Target, the molybdopterin synthase sulfur carrier subunit from Exophiala: MASSSDVANATTAASAAAGGTCTLLLFAAASAYTDAESLTLAAPTTLGAIFRTLDARFPGFLPKILASAAVTLNLEYVDVVFPEMGEAEGESENEERWERWQRDLEGWSVAVQVGDEVGIIPPVSSG

Starting minibinder: SEEKKIFAKYFLRMYKLSKEFREQGGSNIDDFLEFVKKQPGADELMKFYEKYKNDKDFREALGVN

Computed backbone of the complex, before any changes:
Amino acid sequence: MASSSDVANATTAASAAAGGTCTLLLFAAASAYTDAESLTLAAPTTLGAIFRTLDARFPGFLPKILASAAVTLNLEYVDVVFPEMGEAEGESENEERWERWQRDLEGWSVAVQVGDEVGIIPPVSSG
Amino acid sequence: SEEKKIFAKYFLRMYKLSKEFREQGGSNIDDFLEFVKKQPGADELMKFYEKYKNDKDFREALGVN
């Protein structure tokens, strides 16, 4: 039986067309902001491209969530620098700014392969 | 920073262990902690749990009672 429904599933169609997927794990405030505990994203890609995708899909995600979060790749912490709040203003429509960040900011060019897991872990409290 | 790095490492280890435990049918916090005590690095995992056990976001990530 030729099955077009599973292959053409809208929630994963772009990922399948791009060759594969990675998993984004969202915790604490990141989970609350997106109303999701995980997302499936296209891979191969980079951390920077993932940050841009998240900010586009969930406006404000970069300054409000990512800027204070720990980022991990396959259970390993990745040193990532995020731009200042003012630099993020209007960023979704400024291609040059995103390309500069992608090129220059620590961690943004780190490769994310098919099957990788990326973790977004905003601060929690001890006590 | 180094503190954030260590936090993220153990947070995710505990999360992954909780998923494994729940996939095996576990749901009870006391049984989960016994499961954790059998893992490599159990002492550090238990210290992490004791430090953050009252944080609602951490407990939600564990998904056990």
């Amino acid at each position: 039986m030729a099955s077009s429904s599973d292959v053409a599933n809208a929630t994963t169609a772009a990922s399948a067309a791009a060759g594969g997927t990675c998993t984004l794990l969202l915790f604490a405030a990141a989970s609350a902001y997106t109303d999701a505990e995980s997302l499936t994203l296209a891979a191969p890609t980079t951390l920077g491209a993932i940050f841009r995708t998240l900010d586009a899909r969930f406006p404000g995600f970069l300054p409000k969530i990512l800027a204070s979060a720990a980022v991990t790749l396959n259970l390993e912490y990745v040193d990532v620098v995020f731009p200042e709040m003012g630099e993020a203003e209007g960023e979704s429509e400024n291609e040059e700014r995103w390309e500069r960040w992608q090129r220059d900011l620590e961690g943004w060019s780190v490769a994310v392969q098919v099957g990788d897991e990326v973790g977004i872990i905003p601060p929690v409290s001890s006590g | 920073s180094e503190e954030k790095k260590i936090f993220a490492k153990y947070f995710l280890r505990m999360y992954k262990l909780s998923k494994e435990f729940r996939e095996q049918g576990g749901s009870n916090i006391d049984d989960f902690l016994e499961f954790v005590k059998k893992q490599p690095g159990a002492d550090e995992l238990m210290k992490f749990y004791e430090k953050y056990k009252n944080d609602k976001d951490f407990r939600e990530a564990l998904g056990v009672n």

The site is a largely hydrophobic patch on the target's strands (L25, F27, A70, T72, I121), bordered by E117, loop residues A28, L75 and Y77, and the tail from V124 onward. Binder helix 1 lies across it, while binder Y52, D55 and their neighbours meet the tail. All structures and binding outcomes here are computed predictions, and none has been measured. Swaps always name binder residues, and each design is made from the best one so far, the parent.

The first design is L12I, in helix 1, where the leucine rests against target F27, T72, L75 and I121. Benchmarked against the parent, it ranks higher for predicted binding. The isoleucine keeps F27, L75 and I121 but lets go of T72, and binder N54 loses a hydrogen bond to the target's tail. The contacts don't explain the gain, though the branched shape may fit this greasy patch better. L12I carries forward.

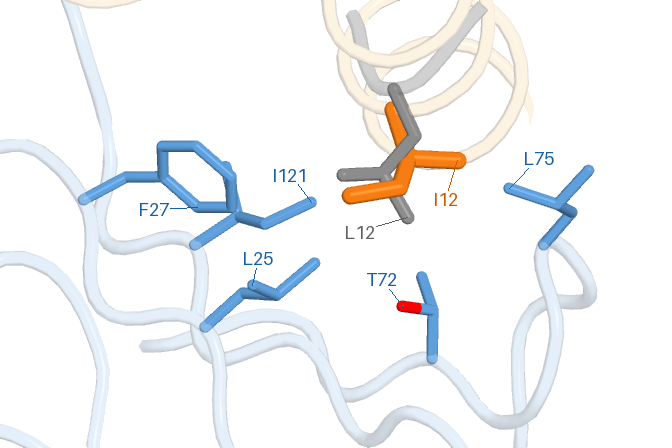
L12I beside target F27, T72, L75 and I121, with the old side chain gray, the new one orange and target residues blue. These views use one predicted model apiece and draw its polar contacts as dashes; the text follows the consensus of the predictions, so the two can differ.

A8W replaces a helix 1 alanine that only grazes target A70, T72, Y77 and I121. The swap appears to impair predicted binding severely. No reliable bound arrangement emerges, which suggests there is no room for an indole where the helix passes so close to the target.

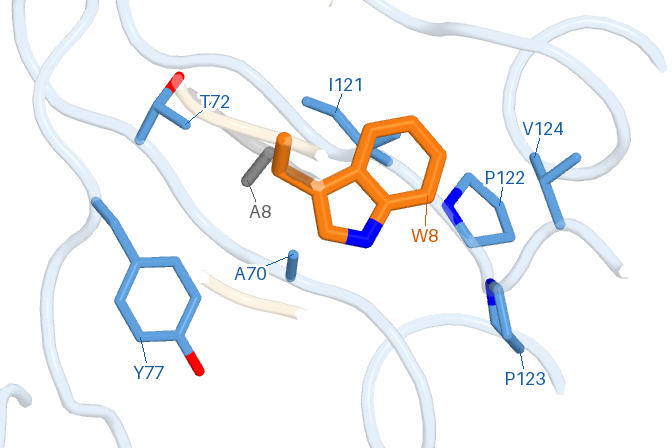
A8W with target A70, T72, Y77 and I121.

A8Y+Y15W+K51Q changes that same alanine, the helix 1 tyrosine lying on target F27, and a helix 3 lysine touching target S126. If these swaps are made, the binder is expected to bind far worse. Again the model cannot place it with confidence. Crowding at position 8 is a plausible cause, but the swaps can't be separated here.

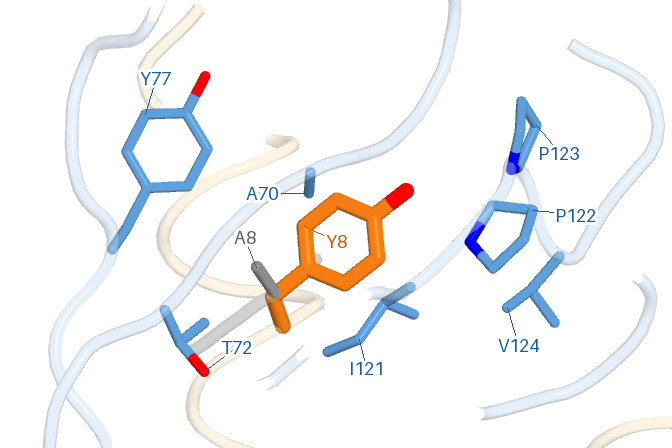
A8Y near target A70, T72, Y77 and I121.

A8N puts a modest polar group in place of the methyl that skims target A70 and I121. What it does to predicted binding is reduce it sharply. The asparagine touches target Y77 and makes a backbone hydrogen bond with it, but binder K4 comes away from target A69, A70 and Y77. Even this much extra volume seems to shift the helix.

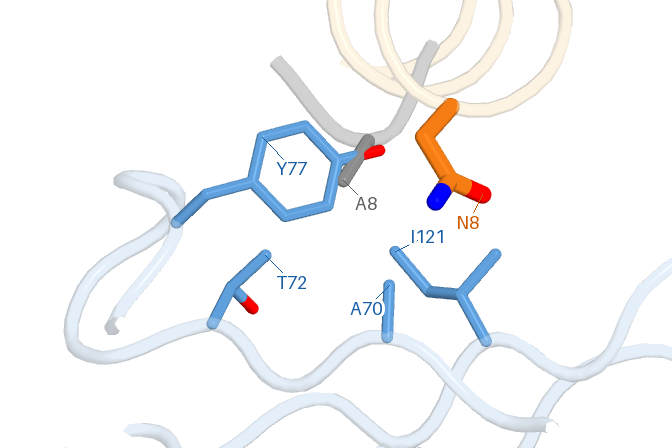
A8N among target A70, T72, Y77 and I121.

I12W enlarges the side chain sitting on target F27, L75 and I121. For this variant, modelled binding probably deteriorates a great deal. The tryptophan keeps F27 and L75 and reaches target L25, but loses I121. I read this as a spot sized for a compact aliphatic group, where a broad ring cannot settle.

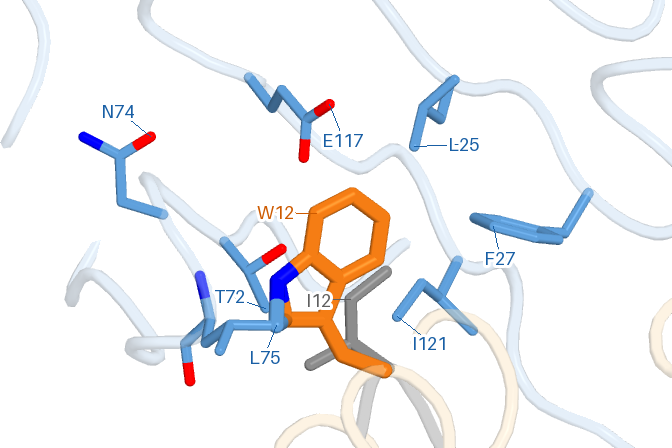
I12W with target L25, F27, L75 and I121.

Y15L removes the aromatic ring that leans on target F27. Against the parent, it ranks far lower for predicted binding. Leucine still reaches F27, and binder K4 gains a hydrogen bond to the target A69 backbone, but binder K16 loses its salt bridge to target E117. The flat ring may cover F27, and position the helix, in a way leucine can't.

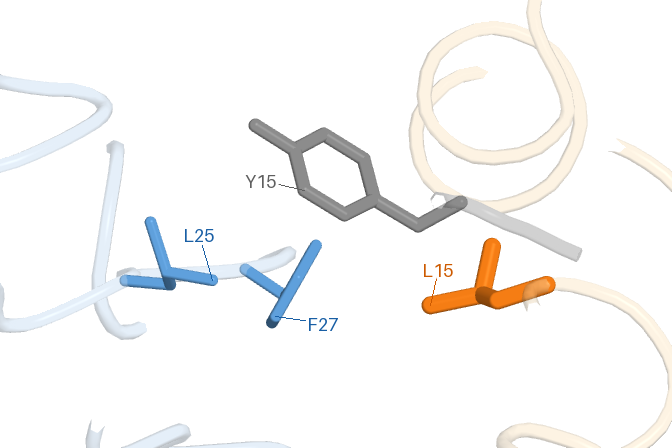
Y15L next to target L25 and F27.

S1N+F7E+F11V alters the N-terminal serine, which brushes target Y77, and two helix 1 phenylalanines: F7 on target I121 and V124, and F11 on target F27 and I121. The combination appears to impair modelled binding badly. No trustworthy complex is found. Putting a charge against a nonpolar surface while shrinking its neighbour is likely costly, though no single swap can be blamed.

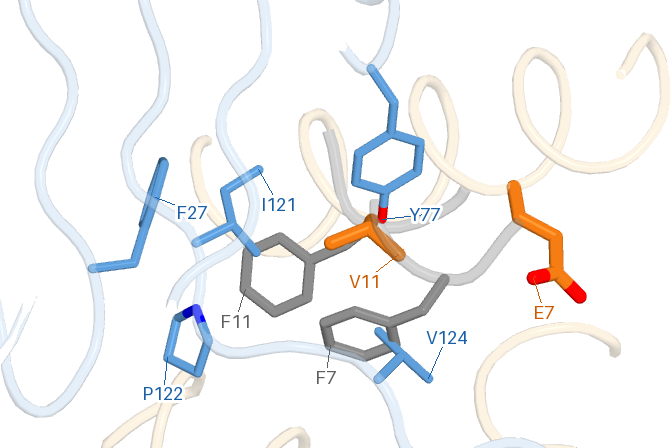
F11V and F7E with target F27, I121 and V124.

N54Y changes a binder loop residue that has no consistent target contact in the parent. With it, the binder should bind about equally well, according to the prediction. The tyrosine finds no lasting partner either, so it probably sits outside the working interface. Binder F11 and D57 pick up target V124 to no evident benefit, and the parent stays.

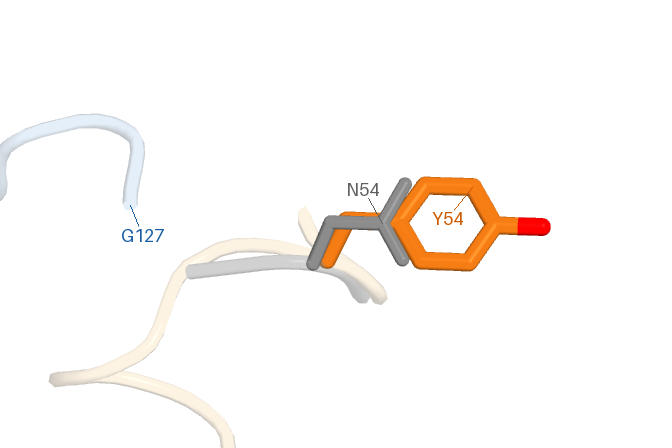
N54Y and target G127.

K5N shortens a helix 1 lysine that lies against target Y77. Its computed effect is to reduce binding. The asparagine still touches Y77 and hydrogen bonds to its backbone, but binder K4 loses target A69 and A70, and binder F11 trades target I121 for P122. The new bond may come at the price of how the helix sits.

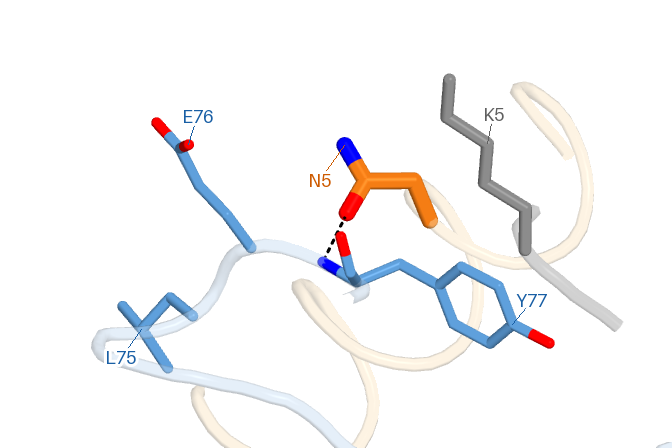
K5N beside target L75, E76 and Y77.

F11Y+D55L+D57N involves the ring on target F27 and I121, a loop aspartate that touches target V124 and hydrogen bonds to S125, and a helix 4 aspartate against target A28. Here predicted binding probably deteriorates, and by a lot. Y11 keeps its partners and N57 adds a hydrogen bond to the A28 backbone, but L55 holds only V124. Binder I12 also loses target F27, and the salt bridge to target E117 goes. Losing the S125 bonds or burying a hydroxyl could each hurt.

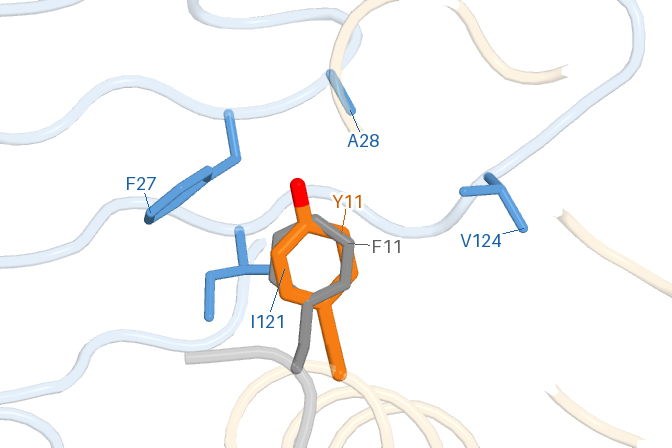
F11Y with target F27, A28, I121 and V124.

F7W expands the ring resting on target I121 and V124. Set against the parent, it ranks about equally for predicted binding. The tryptophan adds target P122 and P123, and binder K5 forms a salt bridge with target D79, while binder K4 and I12 give up contacts. There seems to be room here, with gains and losses cancelling, so F7 stays.

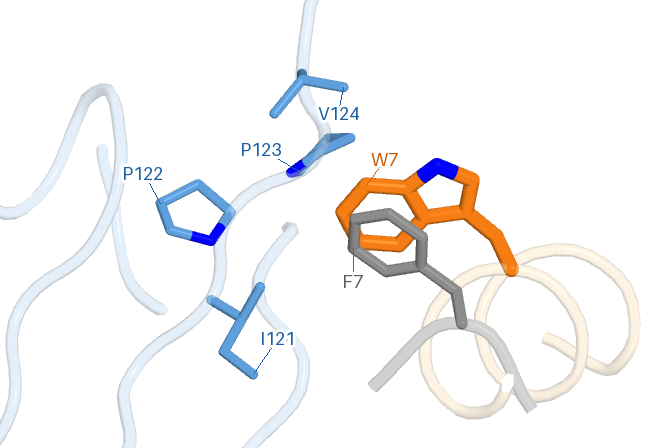
F7W along target I121, P122, P123 and V124.

K51Q, now on its own, neutralizes the lysine touching target S126. It appears to have essentially no effect on predicted binding and isn't kept. The glutamine hardly reaches S126, so that contact probably matters little. This also points to A8Y or Y15W as the trouble in the earlier combination.

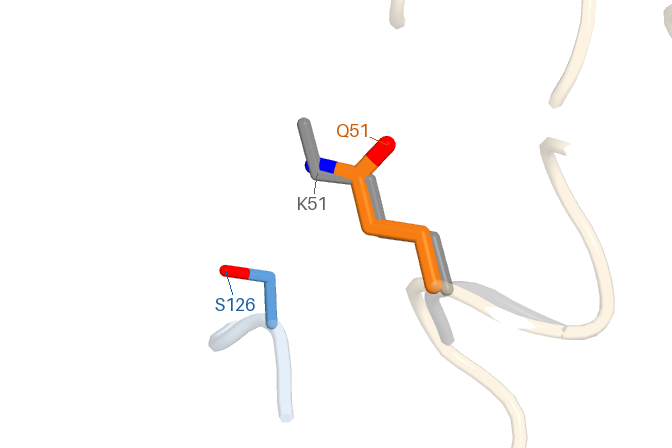
K51Q near target S126.

A8L tries an aliphatic side chain where alanine lightly meets target A70, T72, Y77 and I121. If this swap is made, the binder is predicted to bind far worse. The model gives no dependable placement. Aromatic, polar and aliphatic replacements have all fared badly, so size is the likeliest common problem.

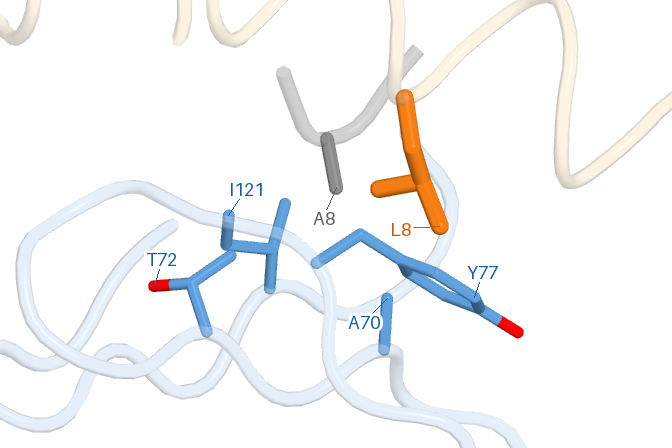
A8L amid target A70, T72, Y77 and I121.

K16Y replaces the helix 1 lysine that lies on target L75 and forms a salt bridge with E117. What this does to modelled binding is improve it. The tyrosine rests on both residues and hydrogen bonds to E117, binder K19 takes over the salt bridge, and binder I12 regains target T72. A ring with a polar tip seems well suited to a leucine next to a carboxylate. This becomes the parent.

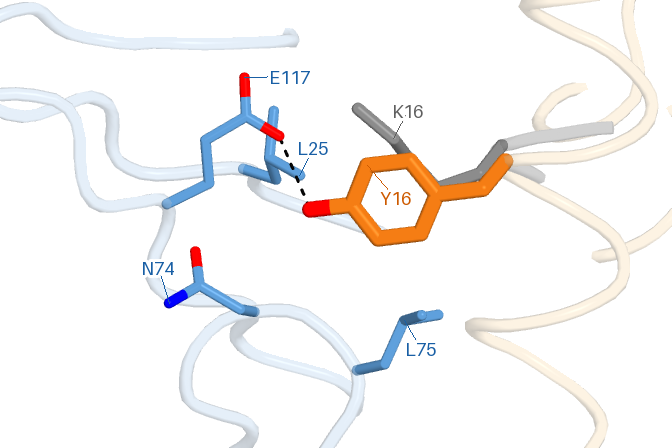
K16Y with target L25, N74, L75 and E117.

K5I+F7M+F11Y changes the helix 1 residues touching target Y77, I121/V124 and F27/I121, respectively. For this design, computed binding probably deteriorates heavily. I5 keeps Y77 and Y11 adds V124, but M7 loses I121, and the bridge from binder K19 to target E117 breaks. F11Y has now appeared in two poor designs, which makes its hydroxyl suspect, but it is never tested alone.

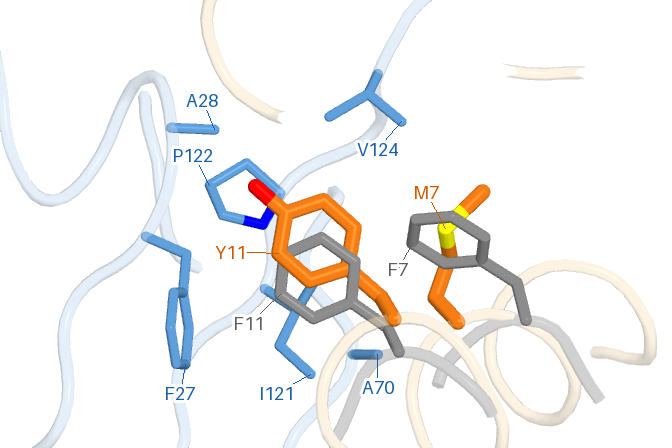
F11Y and F7M with target F27, I121 and V124.

S18A+K19R+E34D swaps the lysine paired with target E117, plus a helix 1 serine and a helix 2 glutamate that make no regular target contact. Benchmarked against the parent, it ranks higher for predicted binding. R19 keeps the salt bridge, while A18 and D34 stay off the target. Arginine may grip the carboxylate better, or alanine may steady the helix, but the contacts don't settle it. All three are kept.

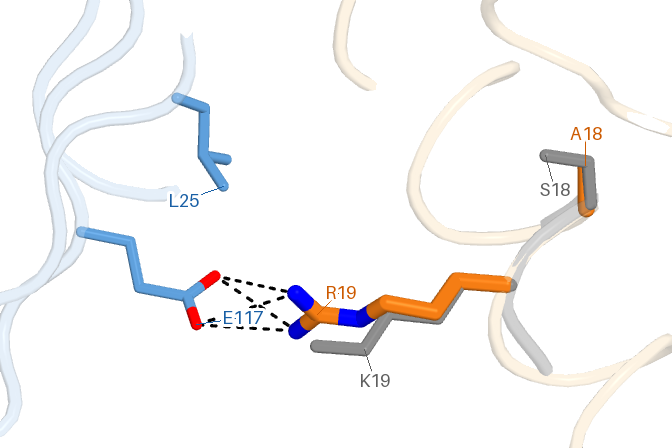
K19R and S18A with target L25 and E117.

The best design overall is L12I+K16Y+S18A+K19R+E34D. It is predicted to bind far better than the start, with a confidently modelled interface.

Its sequence: SEEKKIFAKYFIRMYYLAREFREQGGSNIDDFLDFVKKQPGADELMKFYEKYKNDKDFREALGVN

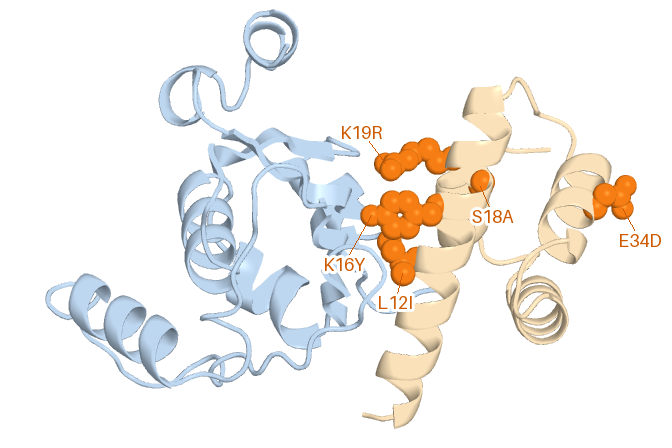
The final complex, target pale blue and binder pale orange, with side chains that differ from the start as orange spheres.

So what does this target want? The predictions favor a helix lying close along the patch around target F27 and I121, with alanine at binder position 8, a compact isoleucine at 12, and aromatics at 7, 11 and 15, although the case for F11 rests on combined swaps. At the target's L75/E117 edge, they favor tyrosine at binder 16 with a positive charge at 19. Binder K4 and K5 cover target Y77 in the best model, and binder D55 hydrogen bonds to target S125, while positions 51 and 54 seem tolerant.

They argue against anything larger than alanine at 8, tryptophan at 12, leucine at 15 and asparagine at 5. An extra hydrogen bond is a poor trade here when it comes with disturbed packing along helix 1.